Scientist: The target is a bacterial thioredoxin-dependent peroxiredoxin: MKALEEKLDLSFPVKAVVDGEKWEGPFAELIKRPTVVSVYMRNNTSSCDKQTVQMQTVAEELDKKGIGLIGLSKDTVGSHLKYAAKHGLSFPLVSDPDHLFAQATDSLVEKKMYGKTFLGPTRSAYLLRDDLSLAAAVEKVTSAAHGDELLSLVKEI

The starting minibinder is: QPPPPYRKARRFVRLFDEYNELAKRGVGRNDPRYRYLWHEIEDMYDEFSDEEKAAAERLLAQR

Folding the sequences together gives this model.
Amino acid sequence: MKALEEKLDLSFPVKAVVDGEKWEGPFAELIKRPTVVSVYMRNNTSSCDKQTVQMQTVAEELDKKGIGLIGLSKDTVGSHLKYAAKHGLSFPLVSDPDHLFAQATDSLVEKKMYGKTFLGPTRSAYLLRDDLSLAAAVEKVTSAAHGDELLSLVKEI
Amino acid sequence: QPPPPYRKARRFVRLFDEYNELAKRGVGRNDPRYRYLWHEIEDMYDEFSDEEKAAAERLLAQR
């Protein structure tokens, strides 16, 4: 993971769902205020559904505090459209199939099975300032408590 | 039929073997099959119980 206070390079292009519509542009353009980026593995799994529903329970409180909220996974933008509608999610969902966010935060981990490895992200969350500096992180999300995790996380600013 | 931890573990090992074989041949993230395998093994790995992970390790060790 990048050091706290380090500015991140989020200029890479992404596709996302924003306000129920497909959106495309540099990731950095989604960060117009202090923003939580919550990283999950895949839509429509038990742990990830708990995580995103927990994010929705605090979305209004974060918005009142001037803090943005983004969910990010490797799912397609088409999957994100259906997923947001299914669960009533109001925050943007970013499609990141190449794990570019985890690369930019230096948060890819080796996952090991009998001497062979592959790289992937962890279930995590990151508080970014509007200048793209990393203010704080949850390095390992507990899906059922994620709403409380986010409320605690944002106290760092 | 195998116990539940071995069913998931067998599927993982089959996909993981193909993923590693593609990687040995220099196939990478631009290939649709490689990308599918990469995402599937990642999903299974992240959702494994301790028992399922141990079963996958044993199956890989037997080869």

Colleague: All the structures and outcomes here are computed predictions, not experimental measurements.

Scientist: The first trial is Y45N, in the binder's second helix. How does it fare?

Colleague: It comes out behind the starting design in the prediction. Neither version is placed reliably on the target, so contacts cannot explain the difference.

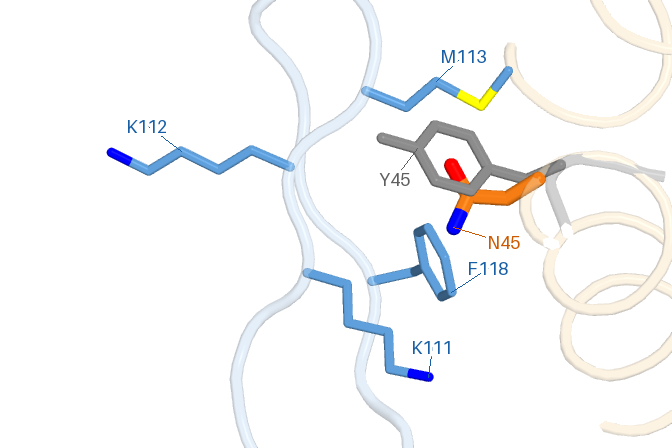
Y45N near target Lys111, Lys112, Met113 and Phe118, with the old binder overlaid on the new pose, the old side chain gray, the new orange and target residues blue. Here and below, any dashes link polar atoms that lie close in one sampled model; the description keeps to bonds found in a majority of the models.

Scientist: What about F16D+N20R+I41F, across the first two helices?

Colleague: Predicted binding is essentially unchanged. The binder's position remains uncertain, and the starting design stays.

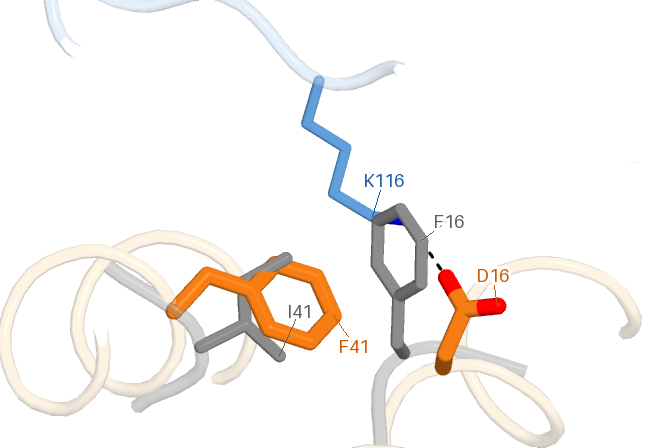
F16D and I41F near target Lys116, with the old binder overlaid on the new pose.

Scientist: And E57R, in the third helix?

Colleague: The model rates it about level. Reversing this charge yields no dependable pose, and it is not kept.

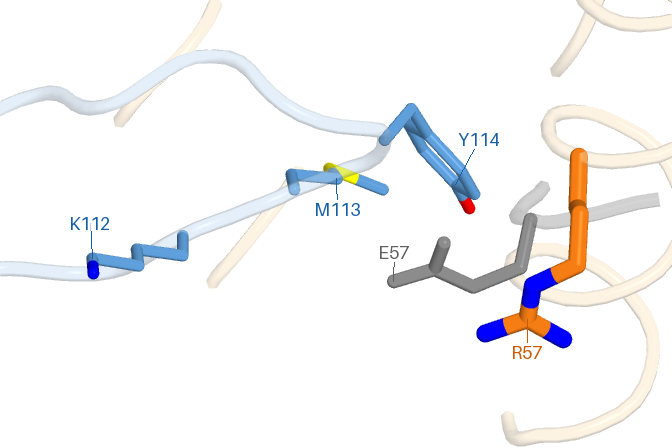
E57R near target Lys112, Met113 and Tyr114.

Scientist: What does F12L+E40Q+D46E do?

Colleague: It is computed to be unfavorable. The substitutions are fairly conservative, but without a trustworthy pose I cannot trace the loss to any of them.

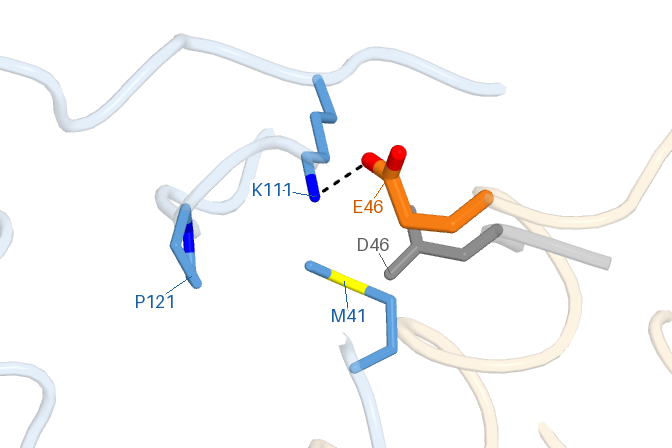
D46E near target Met41, Lys111 and Pro121.

Scientist: Next is H39L+E42S+Y45L, all in the second helix.

Colleague: That variant is less likely to bind, by the model. Again there are no reliable contacts to interpret, and the starting design remains the best design so far.

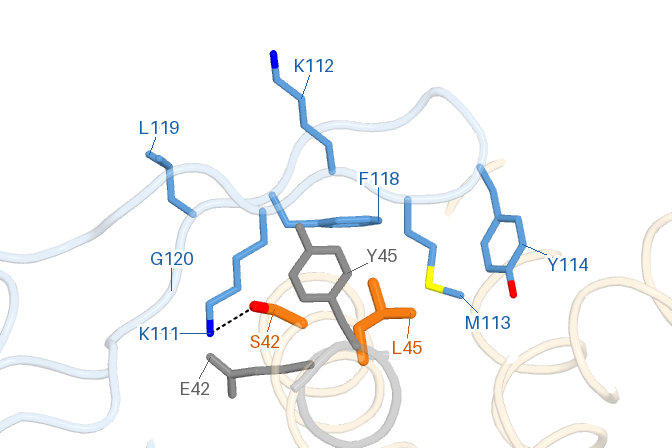
E42S and Y45L near target Met113, Tyr114, Phe118 and Leu119.

Scientist: How about N30G+H39R+A56V?

Colleague: The modelled interface improves, and the binder now has a well-defined pose. Its Arg39 lies against target Pro97 and forms a salt bridge with target Asp98, a natural pairing for a long, positive side chain. Val56, in the third helix, rests against target Tyr114, offering more nonpolar surface than alanine. Gly30, in a loop, makes no lasting contact. The credit cannot be divided, and all three are carried forward.

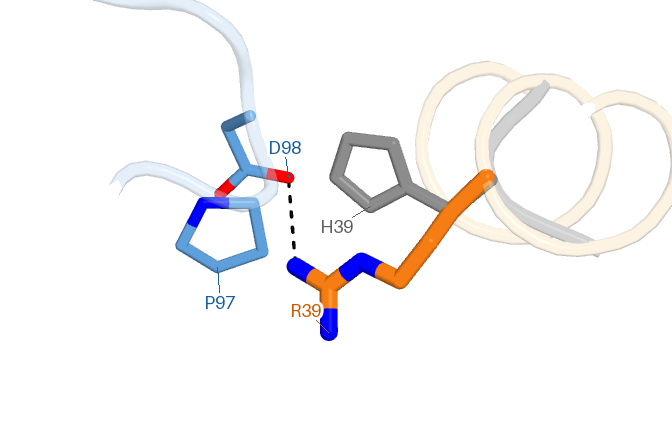
H39R with target Pro97 and Asp98, with the old binder overlaid on the new pose.

Scientist: What does Y45N do on this background?

Colleague: It is predicted to boost binding greatly, and it is kept. Like the tyrosine, binder Asn45 touches target Met113 and Tyr114, but it adds a hydrogen bond to Tyr114. A close approach between like charges, binder Lys24 and target Lys116, also disappears. A compact polar side chain may fit here better than a bulky ring. The same substitution hurt the starting design's prediction, so its value apparently depends on the rest of the binder.

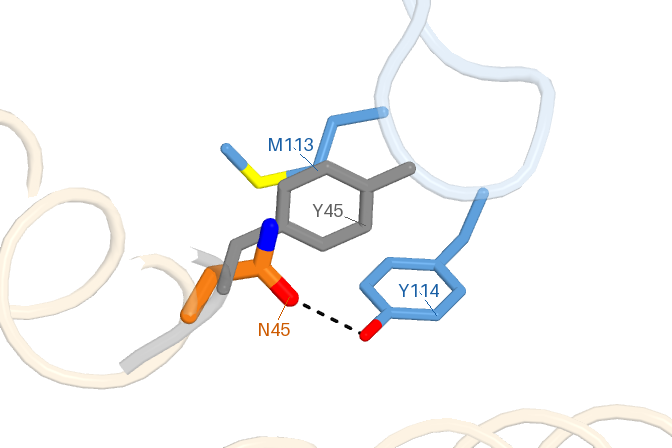
Y45N with target Met113 and Tyr114.

Scientist: What happens with W38L, in the second helix?

Colleague: The modelled interface deteriorates sharply. Binder Trp38 reaches target His99, Leu108, Phe118 and Leu119, and hydrogen-bonds to the Leu119 backbone. Leucine, smaller and unable to hydrogen-bond through its side chain, keeps only Phe118. Binder Arg29 gains a hydrogen bond to the Leu119 backbone and Arg35 a salt bridge to target Asp98, but these apparently do not compensate.

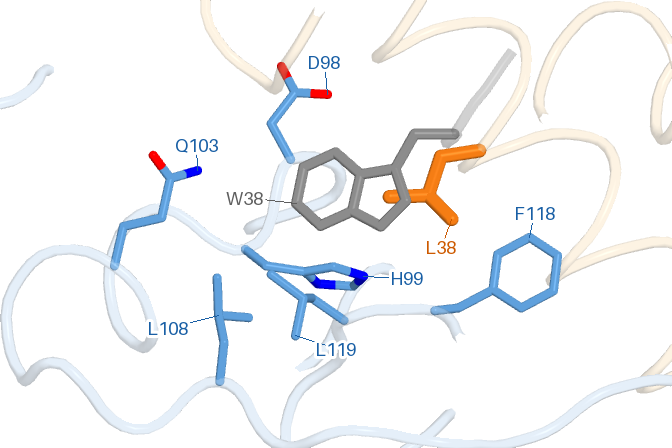
W38L with target His99, Leu108, Phe118 and Leu119.

Scientist: And W38N at the same position?

Colleague: It comes out behind in the prediction. Asparagine also retains only target Phe118 and misses the Leu119 backbone, although binder Arg29 now hydrogen-bonds to the backbone of target Asp98. Both replacements probably leave uncovered a surface that the large indole ring occupies. The best design so far keeps Trp38.

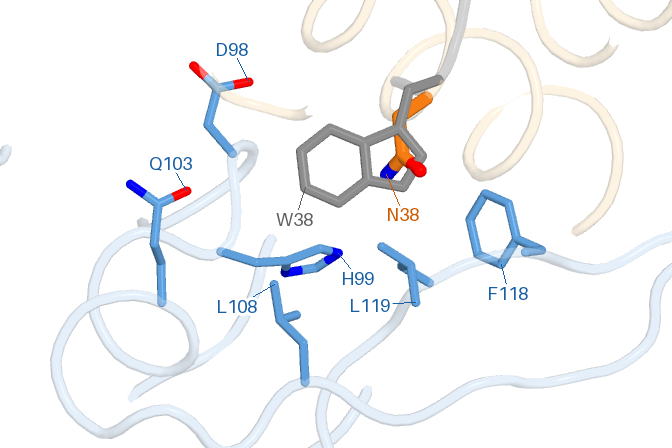
W38N with target Asp98, His99, Phe118 and Leu119.

Scientist: What about R29Y+W38N+L60F?

Colleague: Together they are computed to be favorable, and all are kept. In the binder's loop, Arg29 touches just target Leu108, whereas Tyr29 lies against Gln103, Leu108 and Leu119 and hydrogen-bonds to the Asp98 backbone. Binder Asn38 now contacts target Leu119 and makes the backbone hydrogen bond that tryptophan made. Phe60, in the third helix, keeps leucine's contact with target Tyr114 and adds Lys116.

Elsewhere, binder Phe16 shifts from target Tyr114 to Thr117, while binder Asn20 leaves Lys116 and Ile41 leaves Phe118. Since W38N alone is unfavorable, I infer that Tyr29 may take over part of the tryptophan's role, though its effect cannot be separated from that of Phe60.

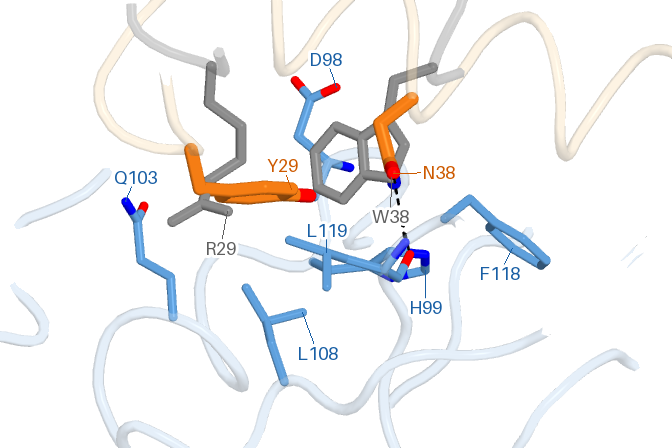
W38N and R29Y with target Asp98, Gln103, Leu108 and Leu119.

Scientist: How does E57R do in this setting?

Colleague: It makes no real difference to predicted binding. Either side chain rests against target Tyr114, which suggests that the contact depends little on charge. The binder keeps Glu57.

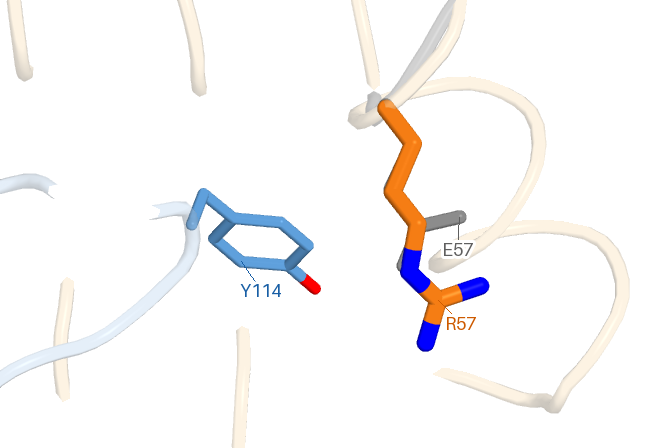
E57R with target Tyr114.

Scientist: And Y19L, in the first helix?

Colleague: This one comes out ahead in the prediction and is carried forward. Leucine preserves the tyrosine's contact with target Phe118, and the gains appear nearby. Binder Phe16 reaches Phe118, Asn20 hydrogen-bonds to the backbone of target Thr117, and Ile41 meets target Met113. The smaller hydrophobic side chain may let the helix settle more snugly against this strand.

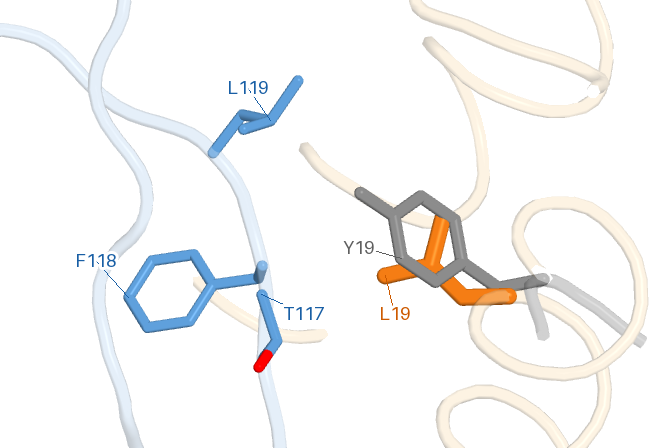
Y19L with target Thr117, Phe118 and Leu119.

Scientist: What comes of K53N+V56L+F60E, all in the third helix?

Colleague: The set is predicted to diminish binding, so it is dropped. Binder Lys53 only grazes target Tyr114, and asparagine has no stable contact. Leu56 and Glu60 still touch Tyr114, and Glu60 makes a salt bridge with target Lys116. Binder Asn20 gains Lys116, and Glu42 trades packing against target Lys74 for His99. Meanwhile, binder Phe12 loses Tyr114 and Ile41 loses Met113. An exposed salt bridge may be a poor exchange for nonpolar packing, but no single substitution can be blamed.

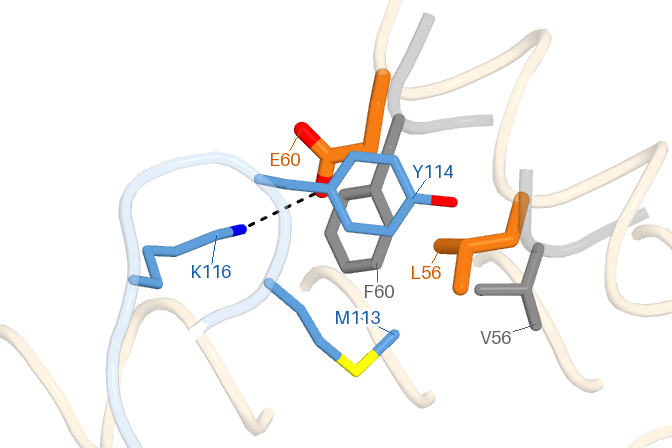
F60E and V56L with target Met113, Tyr114 and Lys116.

Scientist: How does Y29F+Y34I+E42D fare?

Colleague: It falls far behind in the prediction, and the pose becomes unreliable. In the best design so far, binder Tyr29 hydrogen-bonds to the target's Asp98 backbone, Tyr34 covers Leu119, and Glu42 touches Lys74 and Phe118 while hydrogen-bonding to His99. Phenylalanine lacks the hydroxyl, isoleucine lacks the ring, and aspartate has a shorter reach. Any of these could matter.

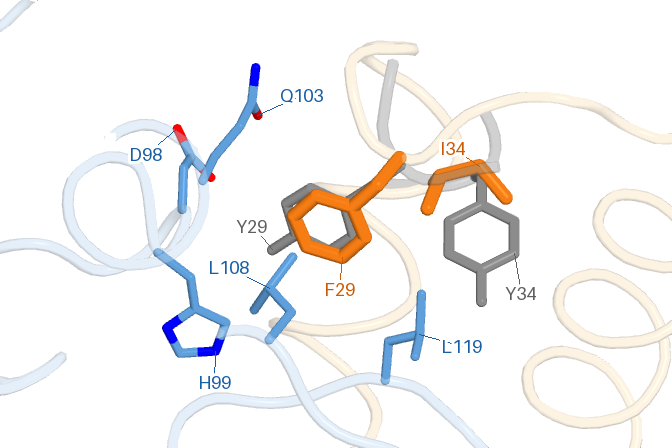
Y29F and Y34I with target Asp98, Gln103, Leu108 and Leu119.

Scientist: And Y29E+I41A+E57M?

Colleague: By the model, it is much less likely to bind, and its placement is uncertain too. Glutamate replaces the binder's Tyr29 ring with a negative charge, which might be repelled by target Asp98. Alanine removes most of the side chain with which Ile41 touches target Met113 and Phe118. Met57 replaces a glutamate that lies against target Tyr114. The earlier tolerance of arginine there makes the other two likelier causes, though neither is isolated.

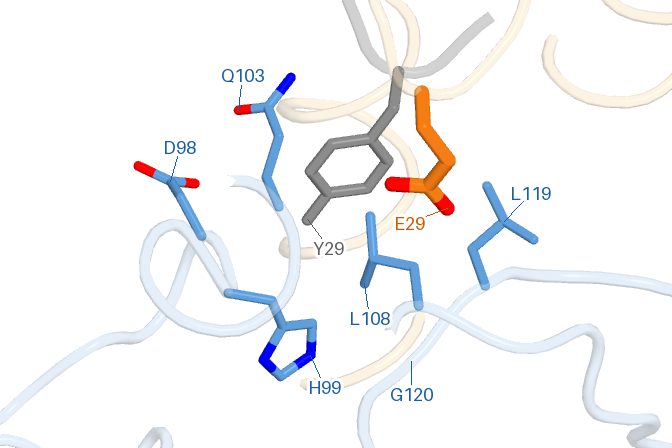
Y29E near target Asp98, Gln103, Leu108 and Leu119, with the variant overlaid on the earlier design's pose.

Scientist: What does N45Y do?

Colleague: Restoring the tyrosine is computed to be strongly unfavorable. It touches target Met113 and Tyr114 and even hydrogen-bonds to Tyr114, just as asparagine does, so that bond alone cannot explain asparagine's advantage. Binder Ile41 loses Met113 while Asn20 gains target Lys116. The larger ring may disturb the surrounding fit, but the contacts do not fully explain so large a drop. Asn45 stays.

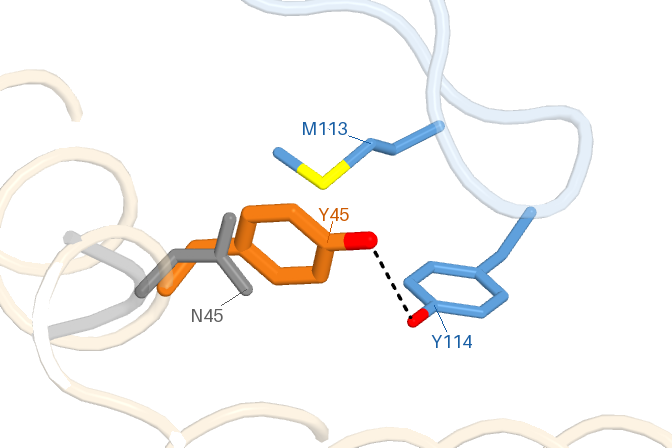
N45Y with target Met113 and Tyr114.

Scientist: Which design is best overall?

Colleague: The one carrying Y19L+R29Y+N30G+W38N+H39R+Y45N+A56V+L60F. It comes out far ahead of the start in the prediction, with a confidently modelled interface.

Its sequence is: QPPPPYRKARRFVRLFDELNELAKRGVGYGDPRYRYLNREIEDMNDEFSDEEKAAVERLFAQR

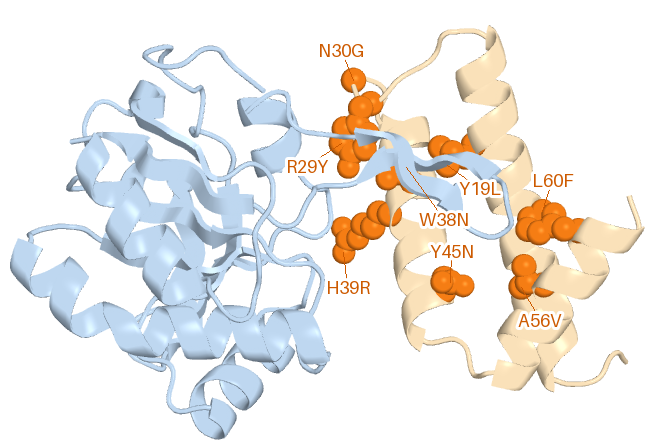
The whole final complex, with the target pale blue, the binder pale orange and side chains that differ from the start as orange spheres.

Scientist: So what does this target want from a binder?

Colleague: The predictions favor nonpolar cover over the target's stretch from Met113 to Leu119. Binder Phe12, Phe16, Leu19 and Ile41 gather around Met113 and Phe118, Val56 and Phe60 meet Tyr114, and Tyr29 and Tyr34 cover Leu119. Hydrogen bonds from binder Asn20, Tyr29 and Asn38 engage the target backbone at Thr117, Asp98 and Leu119, respectively.

The target's charged residues find opposite charges on the binder's second helix. Binder Arg39 pairs with target Asp98, Asp43 with Lys74, and Asp46 with Arg42 and Lys74, while binder Glu42 hydrogen-bonds to target His99. Many of these roles rest on the modelled structure or on grouped substitutions.

The clearest single preferences, once the pose is established, are for asparagine at binder position 45 and leucine at 19, both over tyrosine. Position 57 accepts either charge. The predictions argue against shrinking Trp38 without support such as Tyr29 and Phe60. More tentatively, they disfavor replacing Tyr29, trimming Ile41 or giving up the Phe60 ring for a salt bridge.